User: The target is a HigA family addiction module antidote protein from Alphaproteobacteria: MAIKIHPSIHVHPGPWLKRQIVDPHGVNVKELARHFSVSRQNLSNVLNGHTGLTADMAIRFEKAFGLKAETLMRMQGAYDLAQARGHEDEIKVTALATAA

The starting design is a 94-residue minibinder: SDELDEEELEEYFFVIVDKVEKKAEKGGKGRKKDQIEVFIAFYKSLTPSQQRMFIRVLRRLLYRFRRFPFFSNPSSQSFVNFLEELLKALEKLQ

Co-folded model of the target and the binder:
């Protein structure tokens, strides 16, 4: 019997990368942004979770560190869905009816 | 589907390692052994097939990280060292 993965398990990959890769290994964010050919602001916003991790950025992390872009994007998707579920009552859509 | 695959197991490894590390820092249990015990409990909750899958996922992660120059630096070893210690602990349970 397989254990079902509960949808409430989620972490924004940006802060995850900051906590697990950038900070513990002393990576300078300014230098990393230069290495990635992105602005420091763009990278910092992702690492602090102010913006989502894009596919382009996920590939940058894959090329630099070996983390699979697919895994990072799955984490982002799960996080985004969990956030949306938290306010799903504000998303007002009813089941679509067929035309007569 | 109800069945875990390798991509989901890798995602769960990343999520669990982060959540356990944050609890260890706040709860005064900052030791790697406490973190490894959480993963052992997770591993034991898997089917035998999923257990083999999880070991395979961890081995692939370790192999990938060791091939990257960033992880050859002693100061960058903490994540890779944890992964290595975890894999050793789980392989003893096979």
């Amino acid at each position: 019997m397989a254990i079902k993965i509960h949808p409430s398990i989620h972490v924004h990959p940006g802060p995850w990368l900051k906590r697990q890769i950038v900070d513990p290994h002393g990576v300078n964010v300014k230098e990393l942004a230069r290495h990635f050919s992105v602005s420091r602001q763009n990278l910092s916003n992702v690492l602090n979770g102010h913006t989502g991790l894009t596919a382009d950025m996920a590939i940058r992390f894959e090329k630099a560190f070996g983390l699979k872009a697919e895994t990072l994007m799955r984490m982002q998707g799960a996080y985004d869905l969990a956030q949306a579920r938290g306010h799903e009552d504000e998303i007002k859509v009813t089941a679509l009816a067929t035309a007569a | 589907s109800d069945e875990l695959d390798e991509e989901e197991l890798e995602e769960y490894f990343f999520v669990i390692v982060d959540k356990v590390e944050k609890k260890a820092e706040k709860g005064g249990k900052g030791r790697k052994k406490d973190q490894i015990e959480v993963f052992i409990a997770f591993y034991k909750s898997l089917t035998p097939s999923q257990q083999r899958m999880f070991i395979r996922v961890l081995r692939r992660l370790l192999y990938r990280f060791r091939r990257f120059p960033f992880f050859s630096n002693p100061s960058s070893q903490s994540f890779v060292n944890f992964l290595e210690e975890l894999l050793k602990a789980l392989e003893k349970l096979q």

How does it sit?

Reply: Its first helix lies along the target's Trp16, Arg19, Thr71, Arg74 and Met75. The binder's Phe68, Phe70 and Phe71 gather around the target's Phe65. These structures and all the binding effects, however plausible, are computed rather than measured.

User: Does binding survive Glu11Leu/Phe68Ala/Pro69Gly in the binder?

Reply: No, it is predicted to weaken sharply, with no reliable pose. Leucine cannot keep Glu11's salt bridge to the target's Arg74, and alanine removes a ring lying against target residues 64 to 66. Either loss could matter.

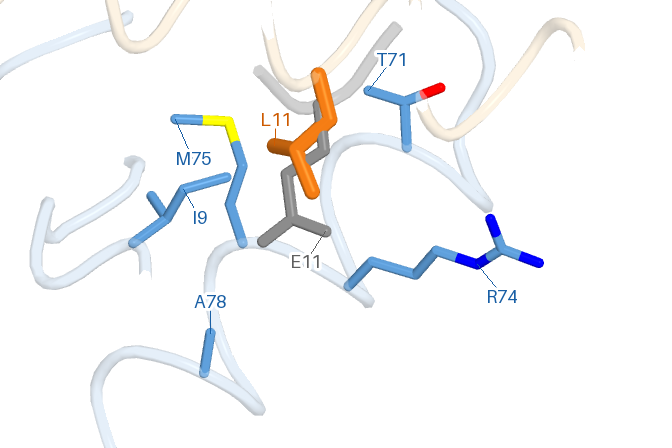
Glu11Leu near the target's Arg74 and Met75, with the old side chain gray, the new one orange and target residues blue. Here and below, any dashes link polar atoms that lie close in one sampled model; the text follows the consensus of the predictions, so the two can differ.

User: Which direction does binding move with Asp2Phe/Ser76Tyr/Phe79Gln?

Reply: Steeply downward in the prediction. The new rings find partners, Phe2 at the target's Ile9 and His10, and Tyr76 at its Ile21, Phe65 and Leu67. But the pose shifts, position 79 leaves the target's Trp16, and the binder's Glu10 loses its contacts, which may outweigh the gains.

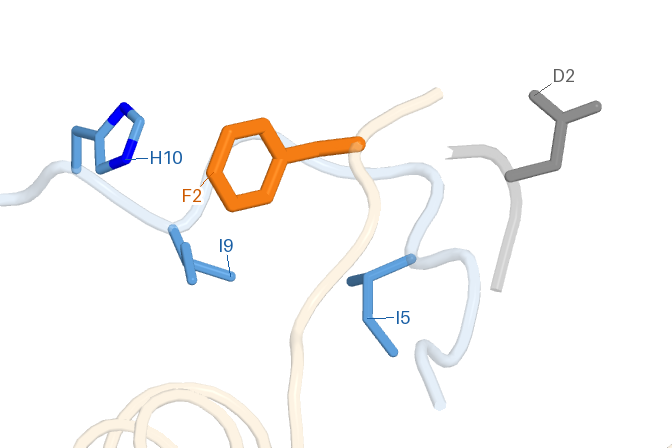
Asp2Phe near the target's Ile5, Ile9 and His10, with the old binder laid onto the new pose.

User: Is this binder improved by Glu10Gln/Arg64Thr?

Reply: It appears not; predicted binding is far worse and the pose uncertain. Glu10 paired with the target's Lys68 and hydrogen-bonded to its Thr71, while Arg64 reached its Gly66 backbone. Glutamine lacks the charge, and threonine probably lacks the reach.

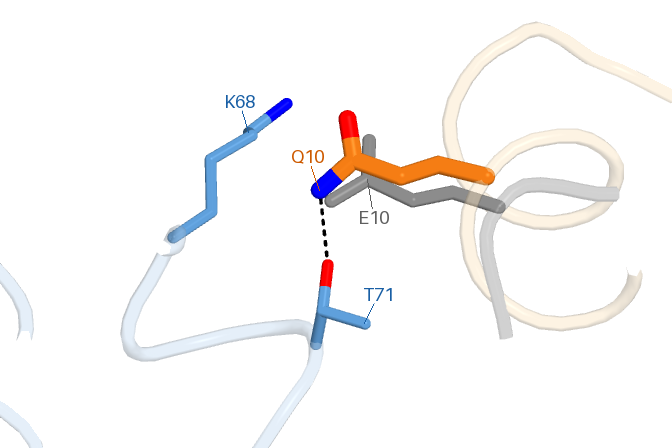
Glu10Gln beside the target's Lys68 and Thr71.

User: In which direction does Glu21Phe/Lys22Arg push binding?

Reply: Far downward, as modelled. Arg22, like the lysine, rests against the target's similarly charged Arg19. Phe21 only grazes the target's Gln20, losing glutamate's hydrogen bond, and the binder's Phe79 leaves the target's Trp16. Those losses seem the likelier causes.

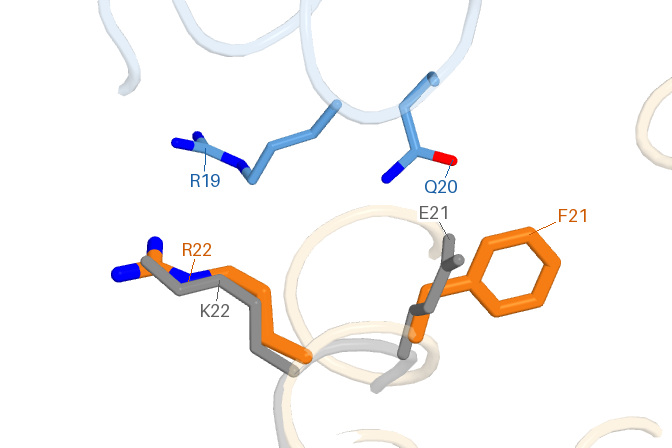
Glu21Phe/Lys22Arg beside the target's Arg19 and Gln20.

User: Is binding preserved in the Tyr12Arg/Phe68Tyr/Phe71Pro variant?

Reply: No, the prediction is greatly reduced, and no dependable pose emerges. Tyr12 lay against the target's Ile9, and Phe71 against its Ile21 and Phe65. Arginine and proline plausibly suit these greasy surfaces poorly, while Tyr68 adds a hydroxyl to accommodate.

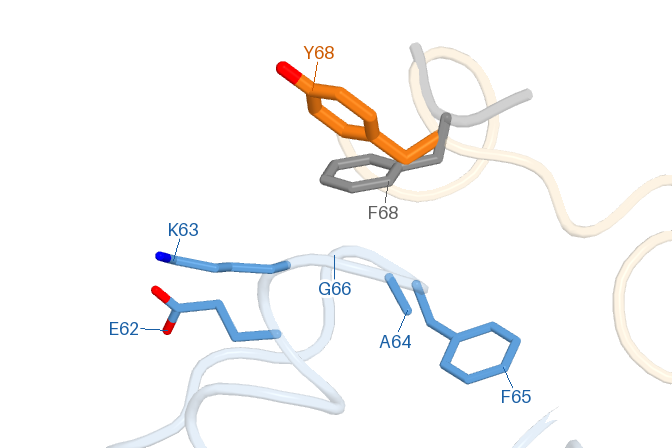
Phe68Tyr near target residues Glu62 to Gly66, with the variant laid onto the earlier pose.

User: Does binding survive Asp2Gly/Glu21Tyr/Arg64Lys?

Reply: No, computed binding weakens severely, leaving the placement in doubt. Asp2 had no steady contact, but Glu21 and Arg64 hydrogen-bonded to the target's Gln20 and Gly66. Lysine keeps arginine's charge, though perhaps not its bonding geometry.

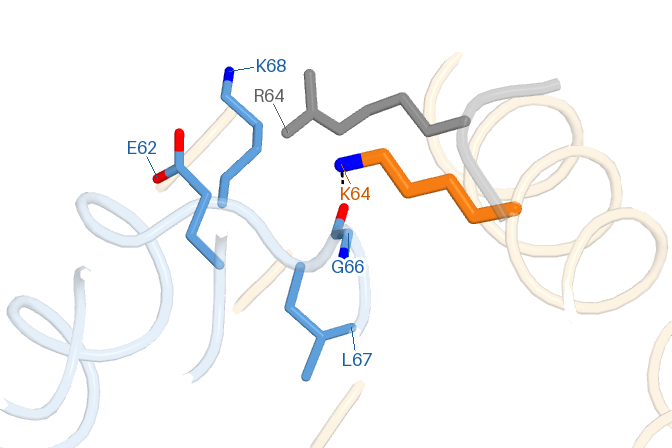
Arg64Lys near the target's Gly66, Leu67 and Lys68.

User: Which way does binding move with Glu10Asp/Phe71Tyr/Ser75Thr?

Reply: Downward, the prediction says. The shorter Asp10 hardly reaches the target's Lys68 and Thr71. Tyr71 gains a hydrogen bond to the target's Phe65 backbone but leaves its Ile21, and Thr75 stays peripheral. Side-chain length at 10 and hydrophobic packing at 71 may both matter.

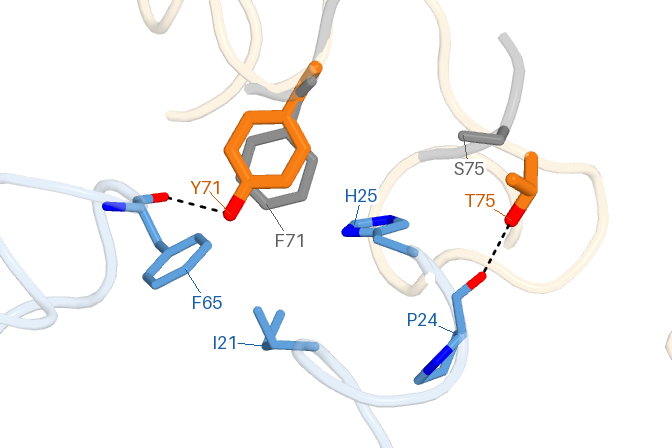
Phe71Tyr/Ser75Thr near the target's Ile21, Pro24, His25 and Phe65.

User: Is the binder improved by Glu8Asn/Lys22Arg/Phe65Ile?

Reply: It appears so; predicted binding improves, and this variant becomes the incumbent. Ile65 touches the target's Gly66 instead of Leu67, and the binder's Phe68 adds contact with the target's Lys63. Asn8 and Arg22 behave like their predecessors, and the binder's Glu10 loses its salt bridge, so the contacts don't clearly explain the gain.

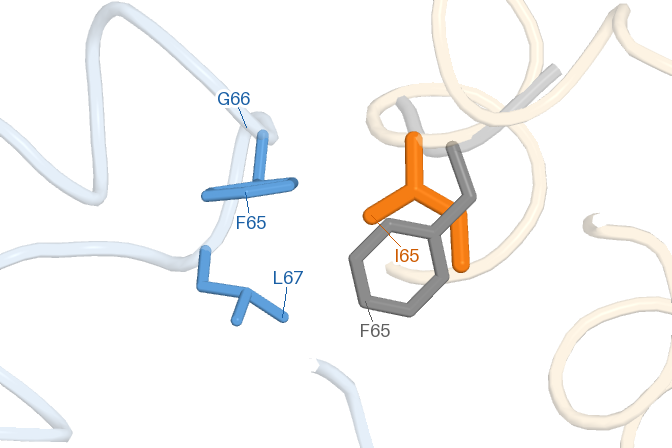
Phe65Ile beside the target's Phe65, Gly66 and Leu67.

User: In which direction does Glu10Lys/Asp18Glu push binding?

Reply: Sharply downward in the model, without a trustworthy pose. Lys10 replaces the partner of the target's Thr71 and brings positive charge near its Lys68. Asp18 lay against the target's Trp16 and paired with its Arg19, a fit the longer glutamate may spoil.

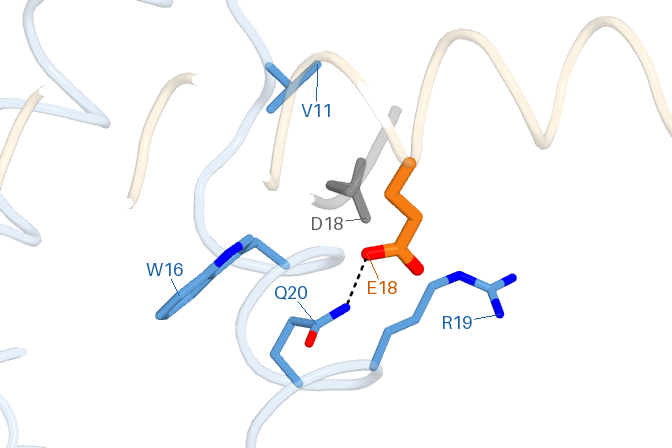
Asp18Glu near the target's Trp16, Arg19 and Gln20.

User: Is binding preserved with Leu9Val/Tyr12Ala/Phe70Asp?

Reply: No, it is expected to fall greatly, and the pose is unresolved. The incumbent's Leu9 and Tyr12 have no steady target contacts. That casts suspicion on Phe70Asp, which puts a charge where a ring met the target's His25, Val27 and Phe65.

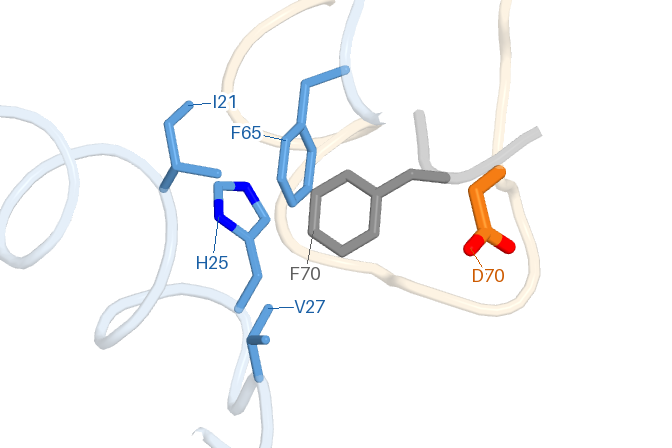
Phe70Asp near the target's His25, Val27 and Phe65, with the variant laid onto the earlier pose.

User: Does binding survive Phe14Leu/Phe68Ala intact?

Reply: Yes, and it is predicted to improve, making this the incumbent. Leu14 keeps the backbone hydrogen bond to the target's Trp16 and still packs against Trp16 and Met75. Ala68 touches only the target's Phe65, while the binder's Phe70 moves against the target's Leu32 and His35. Less bulk may let the loop settle, though neither mutation is isolated. Phe68Ala's earlier poor showing may reflect its companions or background.

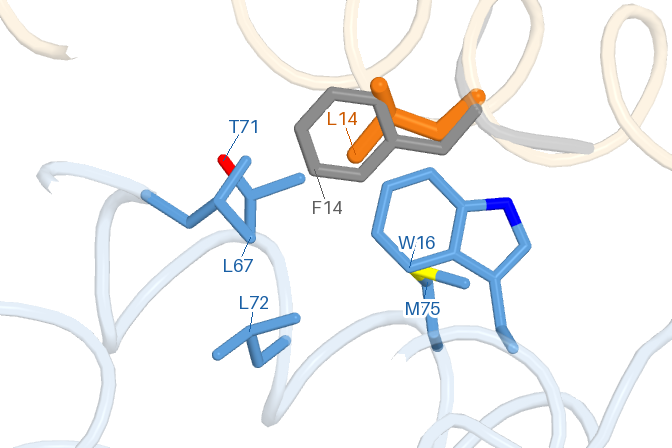
Phe14Leu near the target's Trp16, Thr71 and Met75.

User: Which direction does binding move with Glu10Tyr/Lys19Leu/Phe71Pro?

Reply: Far downward, by prediction, with no convincing pose. The variant replaces Glu10 at the target's Thr71, Lys19 at its Ile9, and Phe71 at its Ile21 and Phe65. Leucine could suit Ile9, so the other two mutations seem likelier culprits.

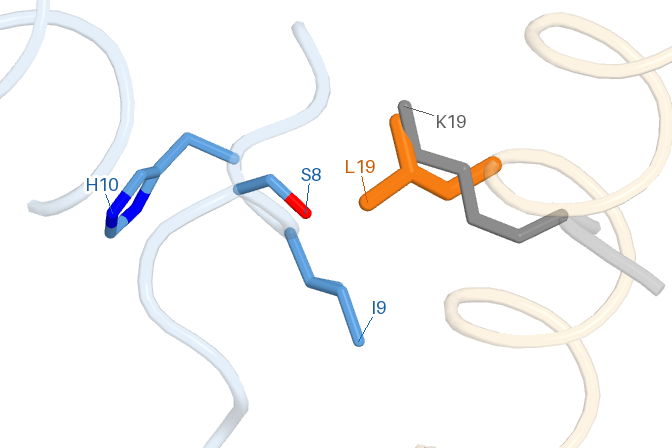
Lys19Leu near the target's Ser8, Ile9 and His10.

User: Is the binder improved by Glu10His/Glu11Trp/Leu14Trp?

Reply: It appears not; modelled binding is much worse and the pose unreliable. The glutamates that bonded to the target's Thr71 and Arg74 are gone, and two tryptophans may crowd the surface around its Met75.

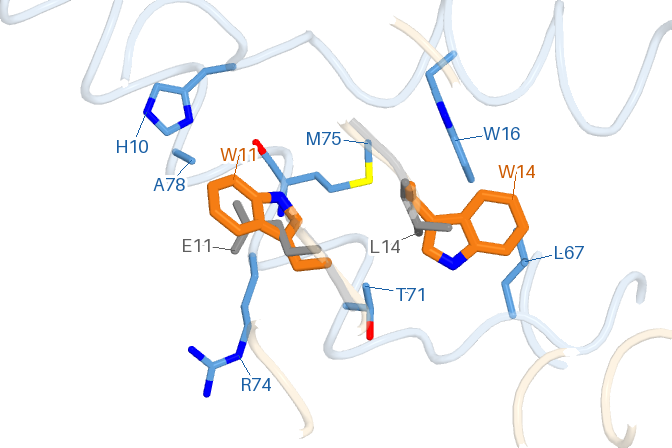
Glu11Trp/Leu14Trp near the target's Trp16, Arg74 and Met75.

User: In which direction does Asp2Val/Glu7Asp/Ser78Pro push binding?

Reply: Upward in the prediction, so all three carry forward into the incumbent. Asp7 keeps the contact with the target's Arg74 and adds a salt bridge to its Lys68. Pro78 rests on the target's Pro24, which serine only brushed, and Val2 skims its Lys4. Charge pairing and closer packing may both contribute.

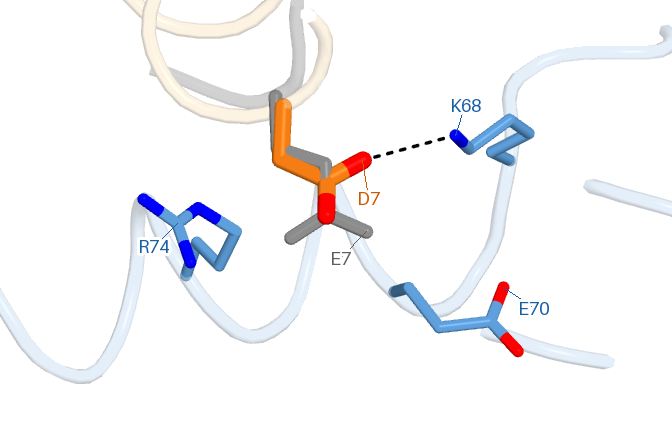
Glu7Asp near the target's Lys68, Glu70 and Arg74.

User: Is binding preserved in the Glu11Leu/Glu21Phe/Pro69Gly variant?

Reply: No, computed binding is greatly reduced and the pose shifts. Leu11 lies against the target's Arg74 and Met75 but forfeits the salt bridge. Phe21 loses the bond to the target's Gln20, and Gly69 loses proline's contact with its Ala64.

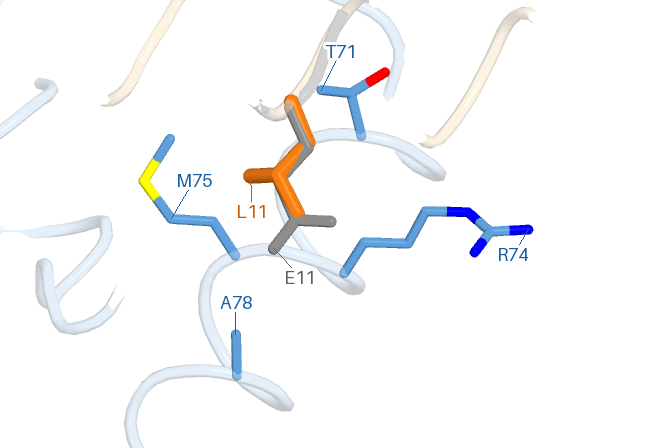
Glu11Leu beside the target's Thr71, Arg74 and Met75.

User: Does binding survive Glu11Leu/Gln77Ala/Asn81Gln?

Reply: No, it is predicted to weaken greatly. Leu11 again trades the salt bridge for packing, although the binder's Asp7 now pairs with the target's Arg74. Ala77 loses glutamine's hydrogen bond to the target's His25 backbone, and position 81 still makes no steady contact. Every Glu11Leu variant fares badly, implicating that mutation without isolating it.

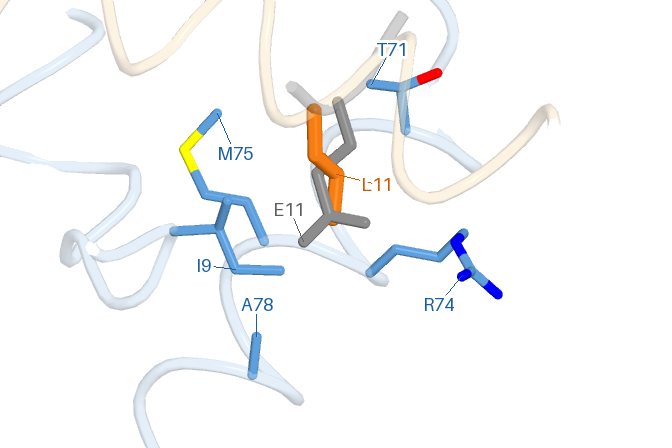
Glu11Leu near the target's Ile9, Arg74, Met75 and Ala78.

User: Which design is best overall, and what does this target want?

Reply: The best combines Glu8Asn/Lys22Arg/Phe65Ile, Phe14Leu/Phe68Ala and Asp2Val/Glu7Asp/Ser78Pro. Its predicted binding is far better than the start's, with a confidently modelled interface: SVELDEDNLEEYFLVIVDKVERKAEKGGKGRKKDQIEVFIAFYKSLTPSQQRMFIRVLRRLLYRIRRAPFFSNPSSQPFVNFLEELLKALEKLQ

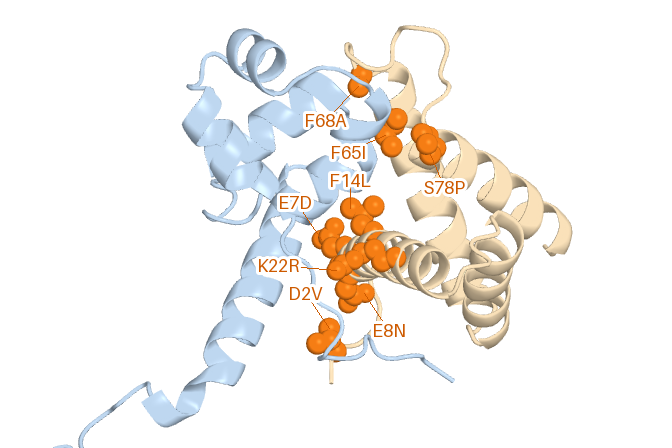
The final complex, with the target pale blue, the binder pale orange and side chains that differ from the start as orange spheres.

The predictions favor an acidic face on the binder's first helix: Asp7 for the target's Lys68, Glu10 for its Thr71, Glu11 for Arg74, Asp18 for Arg19 and Glu21 for Gln20. Among these acids, a moderate hydrophobe such as Leu14 suits the target's Trp16 and Met75.

They also favor phenylalanines at binder positions 70, 71 and 79, covering the target's Phe65, Ile21 and Trp16. The binder's Arg64 and Gln77 supply hydrogen bonds to the target's backbone, while alanine suffices at 68 and proline fits at 78.

They disfavor replacing Glu10, trading Glu11 or Glu21 for hydrophobic or aromatic residues, shortening Arg64, and swapping those phenylalanines for polar residues or proline. Since mutations always come in groups here, each preference remains an inference.